Sequence variants of an antibody Fv against FosB

The target is the metallothiol transferase FosB from Staphylococcus epidermidis: MIKGINHITYSVSNIAKSIEFYRDILGADILVEGETSAYFNLGGIWLALNEEKNIPRSEIKYSYTHIAFTISDNDFEDWYIWLKENEVNILEGRDRDIRDKKSIYFTDLDGHKLELHTGSLEDRLSYYKEAKPHMNFYI

The starting Fv, with heavy (H:) and light (L:) chains each numbered sequentially, is: VH: QVQLVQSGAEVKKPGASVKVSCKASGYTFTVSGIHWVRQAPGQGLEWMGYIAPINGETKYNEKFKGKATMTSDTSASTAYMELSSLRSDDTAVYYCARRQPGKFYFHYWGQGTTVTVSS VL: DIVMTQSPSTLSASVGDRVTITCKASQSINTKLAWYQQKPGKAPKLLISDASSLESGVPSRFSGSGSGTEFTLTISSLQPDDFATYFCQQTSSLPWTFGQGTKLEIK

Backbone model:
């Protein structure tokens, strides 16, 4: 039985710059720092960075693939302003119903897509069960 | 560890100017703004404004527009605040301060710089 | 500007006492409120963020509560190290504003 997420690994082009991004902008706790790698605790998840210089990275731009982290609704505007102040690449969001809750989509220095989200799976299911009854719900 | 170290005390005559420095260490200087807060003798705290070192943008409390000028030098990891046309009621302790990601509260403070304006 | 009014301005208490300091905002700030401690000749130290969130390294005898326009800082059992001036601050809207301070004196 799979018991949870063990870690997430990102390939980064510059380990020093990526450490600055995750530690100082996202507030990750640095656990291990090597010459070409780093481990963080970010929101209770083991995040690993491994440096790989001079590889193609343009394909990342074409995918919706991302990881979402939870923030409180009270902190949403503060996080948005913080990311803007630090010139983080904030992506244009989709049209949303108020019941979708709020998200900030953005990238790290290498184009990995990240999300800060104020809602939970329970919030989404409650909304969809009411608004989208044609979907199949197994919970 | 994050540290903000300010320049030493200044004694000035009315009409002069003063430039207070705030040297940052222990984090990437271009991350987050440096805020300035004043405390007149026996008084509370007043937010004066901030500078964002990444692009030099400033935001001033309207009360201090024309009095304070905030700048930064990224190569020296240092923020500056200049007070012009000093008057005796500019006598105060001036603090620089910085916040953590995602919160607008001052987690880190400089030790303060006393500016005394006397005739 | 949002005016922050603290009460009392001065409070005398003995070691072991429970003390409460109140901060009122001139308009709703939801929970966008911090409490700071300042000792003579020192910079302020953040104790509580978001009205009730205790900062790392701050003793558990400190607590905060409130939302909207009325907020309290409570010290459950006063210690000798706690005599200082206490300030509240709002960050709901610019300019950020502080209360005038409450000086806590130990008898």
């Amino acid at each position: 039985m799979i018991k949870g997420i063990n870690h997430i690994t990102y390939s980064v082009s510059n380990i020093a710059k990526s450490i600055e991004f995750y530690r100082d902008i996202l507030g990750a706790d640095i656990l291990v720092e090597g010459e070409t790698s780093a481990y963080f605790n970010l929101g209770g998840i083991w995040l690993a960075l491994n440096e790989e210089k001079n590889i193609p990275r343009s394909e990342i731009k074409y995918s919706y693939t991302h990881i979402a982290f939870t923030i409180s609704d009270n902190d949403f505007e503060d996080w948005y302003i913080w990311l803007k102040e630090n010139e983080v690449n904030i992506l244009e969001g989709r049209d949303r119903d108020i019941r979708d809750k709020k998200s900030i989509y953005f990238t790290d220095l290498d184009g990995h897509k990240l999300e800060l989200h104020t809602g939970s799976l329970e919030d989404r299911l409650s909304y969809y069960k009411e608004a989208k009854p044609h979907m199949n719900f197994y919970i | 560890q994050v540290q903000l170290v300010q320049s030493g005390a200044e004694v000035k005559k009315p009409g002069a100017s003063v430039k207070v420095s705030c040297k940052a260490s222990g984090y990437t200087f271009t991350v987050s703004g440096i805020h300035w807060v004043r405390q007149a003798p026996g008084q509370g705290l007043e937010w004066m404004g901030y500078i964002a070192p990444i692009n030099g943008e400033t935001k001033y409390n309207e009360k201090f527009k024309g009095k304070a000028t905030m700048t930064s030098d990224t190569s020296a990891s240092t923020a500056y605040m200049e007070l012009s046309s000093l008057r005796s009621d500019d006598t105060a302790v001036y603090y620089c301060a910085r916040r953590q990601p995602g919160k607008f509260y001052f987690h880190y403070w400089g030790q303060g710089t006393t500016v005394t304006v006397s005739s | 500007d949002i005016v922050m009014t603290q009460s009392p301005s001065t409070l005398s208490a003995s070691v072991g006492d429970r003390v409460t300091i109140t901060c009122k905002a001139s308009q709703s700030i939801n929970t966008k409120l911090a409490w700071y401690q300042q000792k003579p000749g020192k910079a302020p130290k953040l104790l509580i963020s978001d009205a009730s969130s205790l900062e790392s390294g701050v003793p558990s005898r400190f607590s905060g509560s409130g939302s909207g326009t009325e907020f309290t800082l409570t010290i459950s059992s006063l210690q000798p190290d706690d005599f200082a001036t206490y300030f509240c601050q709002q960050t709901s809207s610019l300019p950020w504003t502080f209360g005038q301070g409450t000086k806590l004196e130990i008898k």

All structures, and all gains, losses and neutral effects on binding, are computed rather than measured.

With H:T28H/H:K103E, the Fv is predicted to hold the target less firmly than the starting design does. Originally, H:T28 lies against target E20 and hydrogen-bonds to target D24, while H:K103 forms a salt bridge with target D75 (unprefixed residues are the target's throughout). The variant cannot be placed reliably, so its contacts are unknown, although a glutamate near D75 would plausibly be repelled. The starting sequence remains the working design.

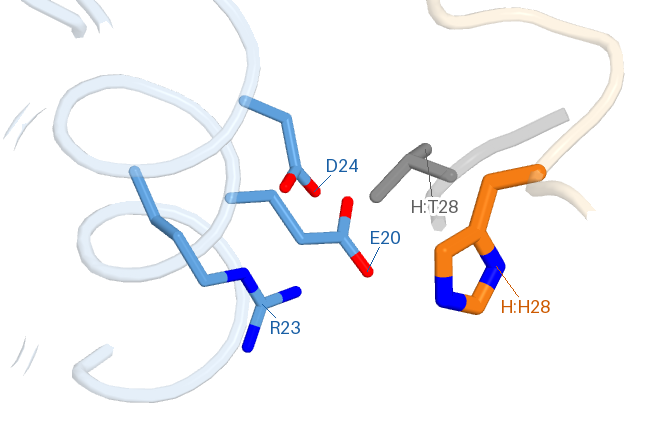
H:T28H is shown with target E20, R23 and D24, with the old side chain in gray, the new one in orange and target residues in blue. Each close-up shows one of several predicted models, with close polar atoms joined by dashes; a bond that most other predictions lack is treated as absent in the text.

Grafting H:A52L/H:Q100G onto the working design greatly improves its predicted grip on the target. H:A52 has no stable contact, whereas the longer leucine packs against E85. Position H:100 only grazes W82 as either glutamine or glycine, but neighboring H:P101 gains contact with D24. Added nonpolar surface and a more adaptable CDR-H3 backbone may both contribute, and both changes are carried forward.

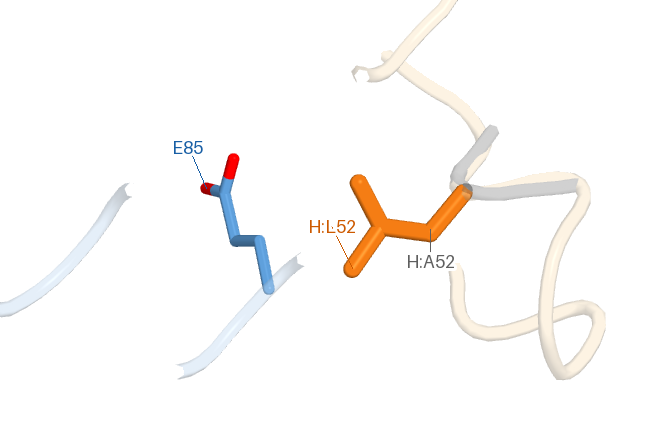
H:A52L is shown with target E85.

For the H:L52N/L:N30T variant, modelled binding probably deteriorates. H:N52 trades the leucine's packing on E85 for a hydrogen bond to that residue's backbone, and L:T30 turns a marginal contact with N74 into a hydrogen bond. Meanwhile, H:S32 loses its backbone hydrogen bond to N86, and L:K32 loses both its packing and its hydrogen bond with N74. The new polar contacts apparently do not repay these losses, and neither change is kept.

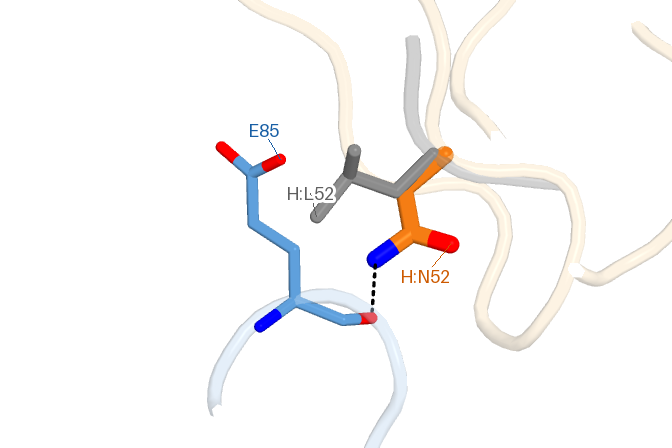
H:L52N is shown with target E85.

Owing to H:S32G/H:F104L, the complex is predicted to strengthen. H:G32 gives up the serine's contact with W82 but keeps the backbone hydrogen bond to N86. H:F104 lies across D75, D78, W79 and W82, whereas leucine rests only on D78. Around them, H:V31 gains packing on W82, H:P101 exchanges D24 for W79, and H:K103 forms a salt bridge with D75. The smaller residues may let their neighbors settle against this helix. Both changes enter the working design.

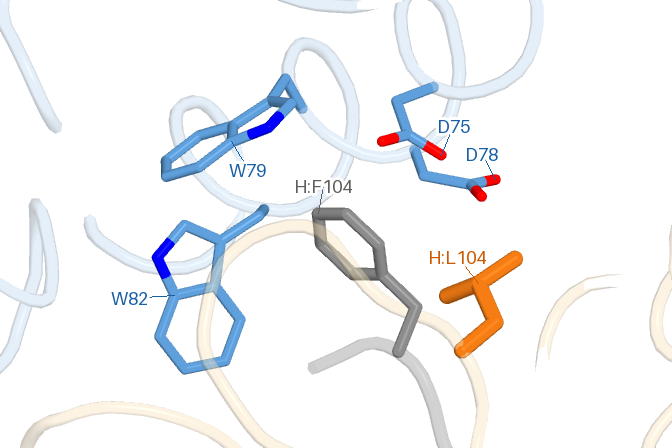
H:F104L is shown with target D75, D78, W79 and W82.

The H:R99Y/H:K103R variant is expected to bind the target more avidly than the working design. Tyrosine preserves the packing of H:R99 on W82 without its salt bridge to E85. At H:103, the bridge to D75 gives way to a glancing contact with D78. H:L104 gains a backbone hydrogen bond to D78 and packing on I81, and L:D50 no longer sits near the like charge of D78. These gains, perhaps with a better aromatic fit to W82, seem to outweigh the lost bridges and the lost contacts of H:P101 with W79 and L:T31 with N74. Both changes are retained.

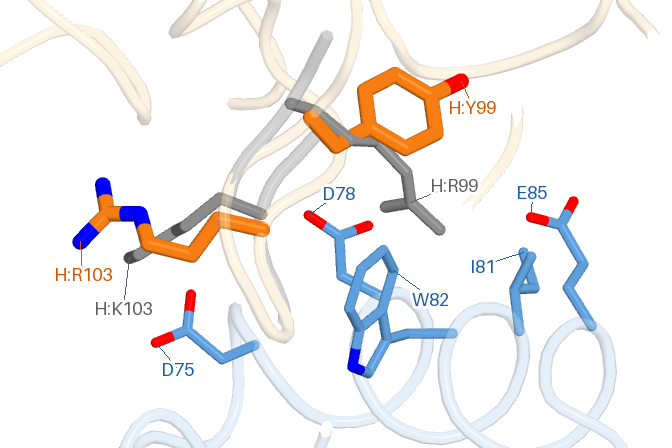
H:R99Y/H:K103R is shown with target D75, D78, I81, W82 and E85.

The computed outcome of H:I54R/H:G100Q is a less stable complex. Like isoleucine, H:R54 packs against N86 and E87, and it adds a salt bridge to E20 and a hydrogen bond to the N86 backbone. H:V31 also reaches E20, while H:100 still only brushes W82. These contacts do not explain the decline, which might reflect the cost of confining arginine or of losing glycine's flexibility. The working design is unchanged.

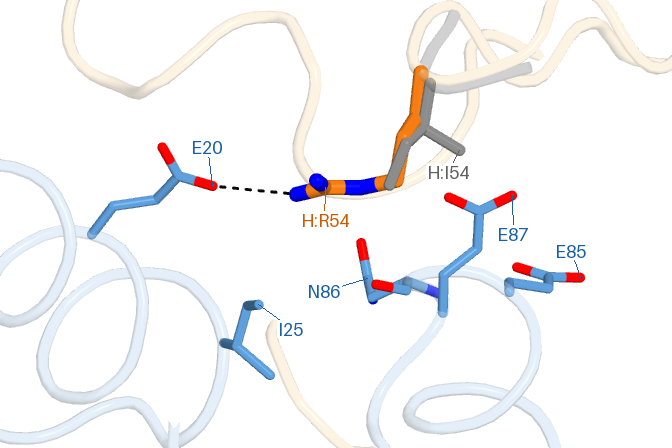
H:I54R is shown with target E20, I25, E85, N86 and E87.

With H:T30Q/L:K32T, the Fv holds the target less firmly in the prediction. Position H:30 stays at the fringe of N86. L:K32 forms a salt bridge with D78 and a hydrogen bond to the N74 backbone, and the short, neutral threonine makes neither. H:Y99 also loses its packing on W82, although H:R103 gains contact with D75. Removal of the lysine is a plausible cause, but it is not tested alone. Both changes are dropped.

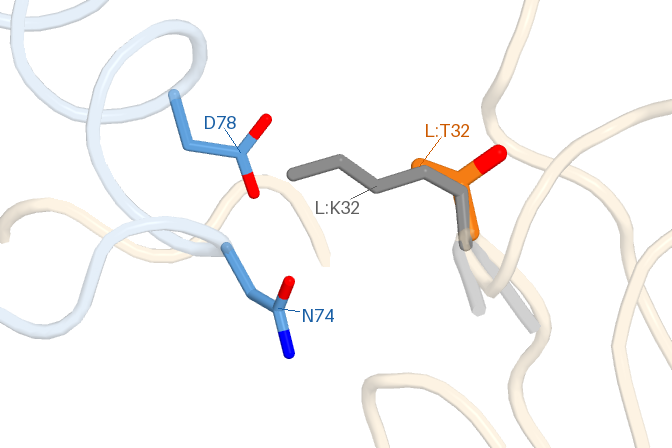
L:K32T is shown with target N74 and D78.

Adding H:I54R/H:G100E to the working design loosens its modelled grip. H:R54 again keeps the packing on N86 and E87 and bonds to the N86 backbone, this time without bridging to E20. H:E100 skims W82 as glycine does, and L:T31 replaces L:D50 as a hydrogen-bond partner of N74. Glutamate may be unwelcome near this acidic surface, but both H:I54R variants also replace H:G100, so the two effects cannot be separated. The variant is set aside.

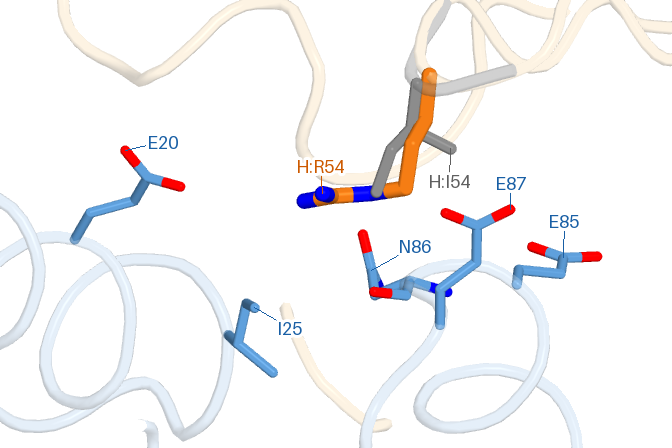
H:I54R is shown among target E20, I25, E85, N86 and E87.

For the H:V31Y/H:P101Y variant, predicted binding persists about unchanged. H:Y31 keeps the valine's contacts with D24 and I25, loses W82, and reaches E20 and N86. H:Y101 adds D24 to the proline's contacts with G27 and W82, while H:T28 gains packing on D24 and H:N55 on E87. Both sites appear to have room for an aromatic ring, yet the broader contact brings no clear net benefit, so valine and proline stay.

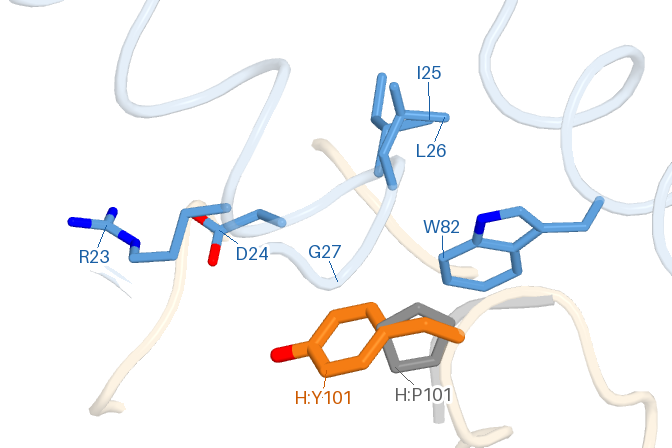
H:P101Y is shown with target R23, D24, I25, L26, G27 and W82.

After H:P101I/H:R103K, the modelled complex stays about as stable as before. Isoleucine retains the proline's contacts with G27 and W82 and extends to D24, L26 and W79. The arginine at H:103 is peripheral to D78, and the lysine is similarly peripheral to D75 and D78. This suggests tolerance for another hydrophobic residue at H:101 and either basic residue at H:103. Neither change is adopted.

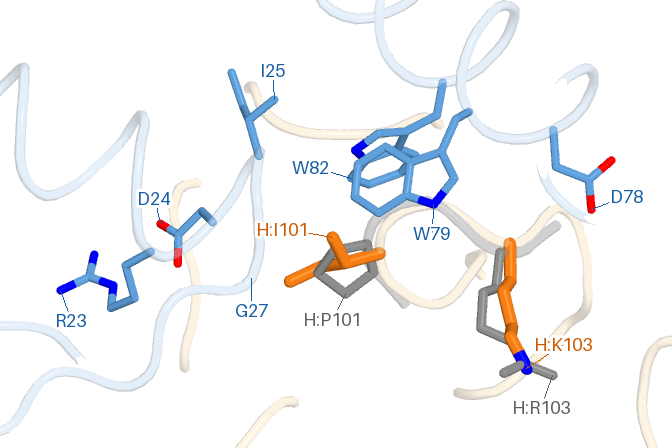
H:P101I/H:R103K is shown with target R23, D24, I25, G27, D78, W79 and W82.

The H:G102V/L:N30Y variant is predicted to bind far less avidly than the working design. H:G102 lightly touches D78, W79 and W82, whereas valine packs directly against W79. Position L:30 has no lasting contact in either form. H:Y99 loses its packing on W82, H:P101 leaves G27, and H:T28 loses its backbone hydrogen bond to D24. New contacts of H:N55 with E87, H:L104 with W82 and L:T31 with N74 do not appear to compensate. A branched side chain so close to the helix may displace CDR-H3. The variant is discarded.

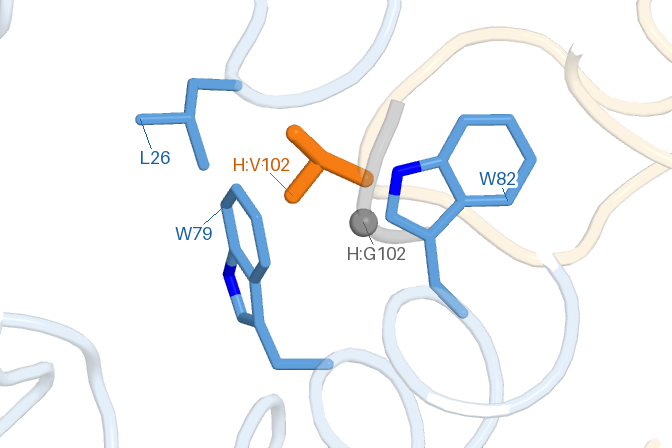
H:G102V is shown with target L26, W79 and W82.

The predicted effect of H:V31P/H:Y105K is to destabilize the complex. Of the valine's contacts with D24, I25 and W82, proline keeps only D24. H:T28 loses its E20 packing and its backbone bond to D24 while gaining a hydrogen bond to R23, which suggests that proline distorts CDR-H1. H:K105 turns the tyrosine's faint contact with D78 into a salt bridge, and L:K32 gains one with E77. However, L:D50 approaches the like-charged D78, and H:Y99 no longer packs against W82. Neither change is kept.

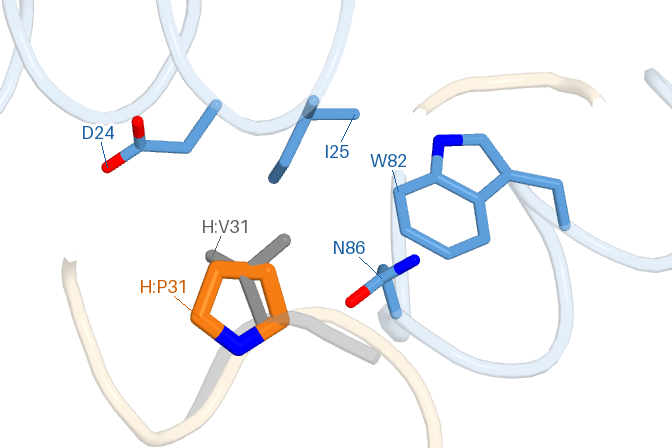
H:V31P is shown with target D24, I25, W82 and N86.

With H:G32A/H:R98L, the Fv is expected to hold the target less firmly. Alanine keeps the backbone hydrogen bond to N86 and adds packing on W82, while H:L98 lacks the arginine's slight contact with W82 and H:T28 loses its packing on E20. These small differences do not clearly explain the result. Crowding at H:32 or loss of loop support from H:R98 is possible. The working design stands.

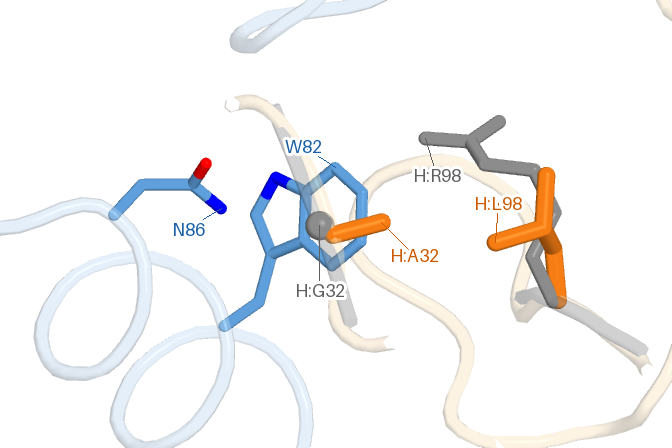
H:G32A/H:R98L is shown with target W82 and N86.

Grafting H:L52K/H:G56D onto the working design loosens its computed grip. Lysine lies against E85 as leucine does, without forming a salt bridge, and H:56 has no stable contact before or after. Hydrogen bonds from H:N55 to E87 and from L:K32 to the N74 backbone disappear, as does H:Y99 packing on W82, although H:R103 gains contact with D75 and H:L104 with W82. Either change could reshape CDR-H2 and shift the Fv, and neither is carried forward.

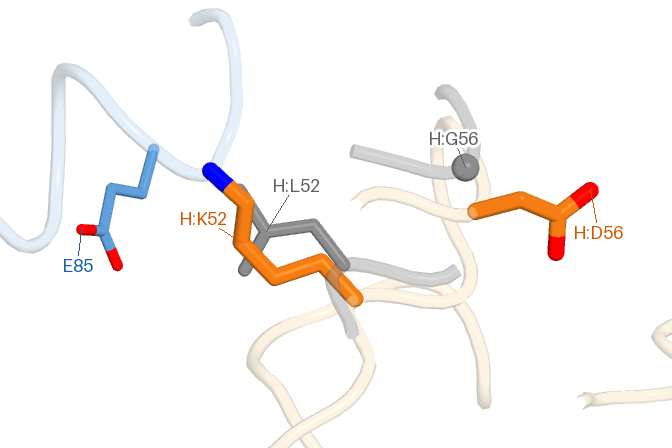
H:L52K/H:G56D is shown with target E85.

The best design overall carries H:S32G/H:A52L/H:R99Y/H:Q100G/H:K103R/H:F104L. Its interface is modelled with confidence, and its predicted binding is far better than that of the starting design. Its sequence is: VH: QVQLVQSGAEVKKPGASVKVSCKASGYTFTVGGIHWVRQAPGQGLEWMGYILPINGETKYNEKFKGKATMTSDTSASTAYMELSSLRSDDTAVYYCARYGPGRLYFHYWGQGTTVTVSS VL: DIVMTQSPSTLSASVGDRVTITCKASQSINTKLAWYQQKPGKAPKLLISDASSLESGVPSRFSGSGSGTEFTLTISSLQPDDFATYFCQQTSSLPWTFGQGTKLEIK

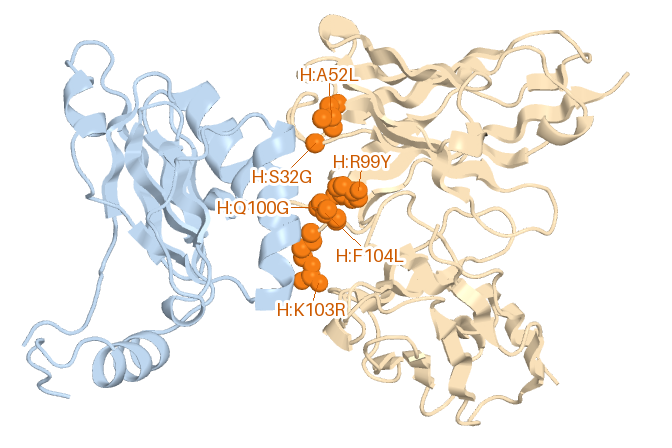
The whole final complex is shown with the target in pale blue, the Fv in pale orange and side chains that differ from the start as orange spheres.

Although this face of FosB is acidic, the predictions favor a largely nonpolar center, with H:V31, H:Y99 and H:P101 around W82, H:L104 on D78 and I81, and aliphatic H:L52 and H:I54 along E85 to E87. Polar contacts flank it, from H:T28 to D24, H:N55 to E87, and the basic L:K32 to N74 and D78. Larger uncharged residues appear tolerated at H:31 and H:101, as does either lysine or arginine at H:103.

The predictions also favor glycine at H:32, H:100 and H:102, although paired changes leave individual contributions uncertain. They disfavor variants with valine at H:102, proline at H:31, glutamate at H:100 or H:103, a polar residue at H:52, or threonine at L:32. Variants that add positive charge at H:52, H:54 or H:105 all fare worse even when a salt bridge forms, so preserving loop fit and the packing around W82 appears more useful than adding charge pairs.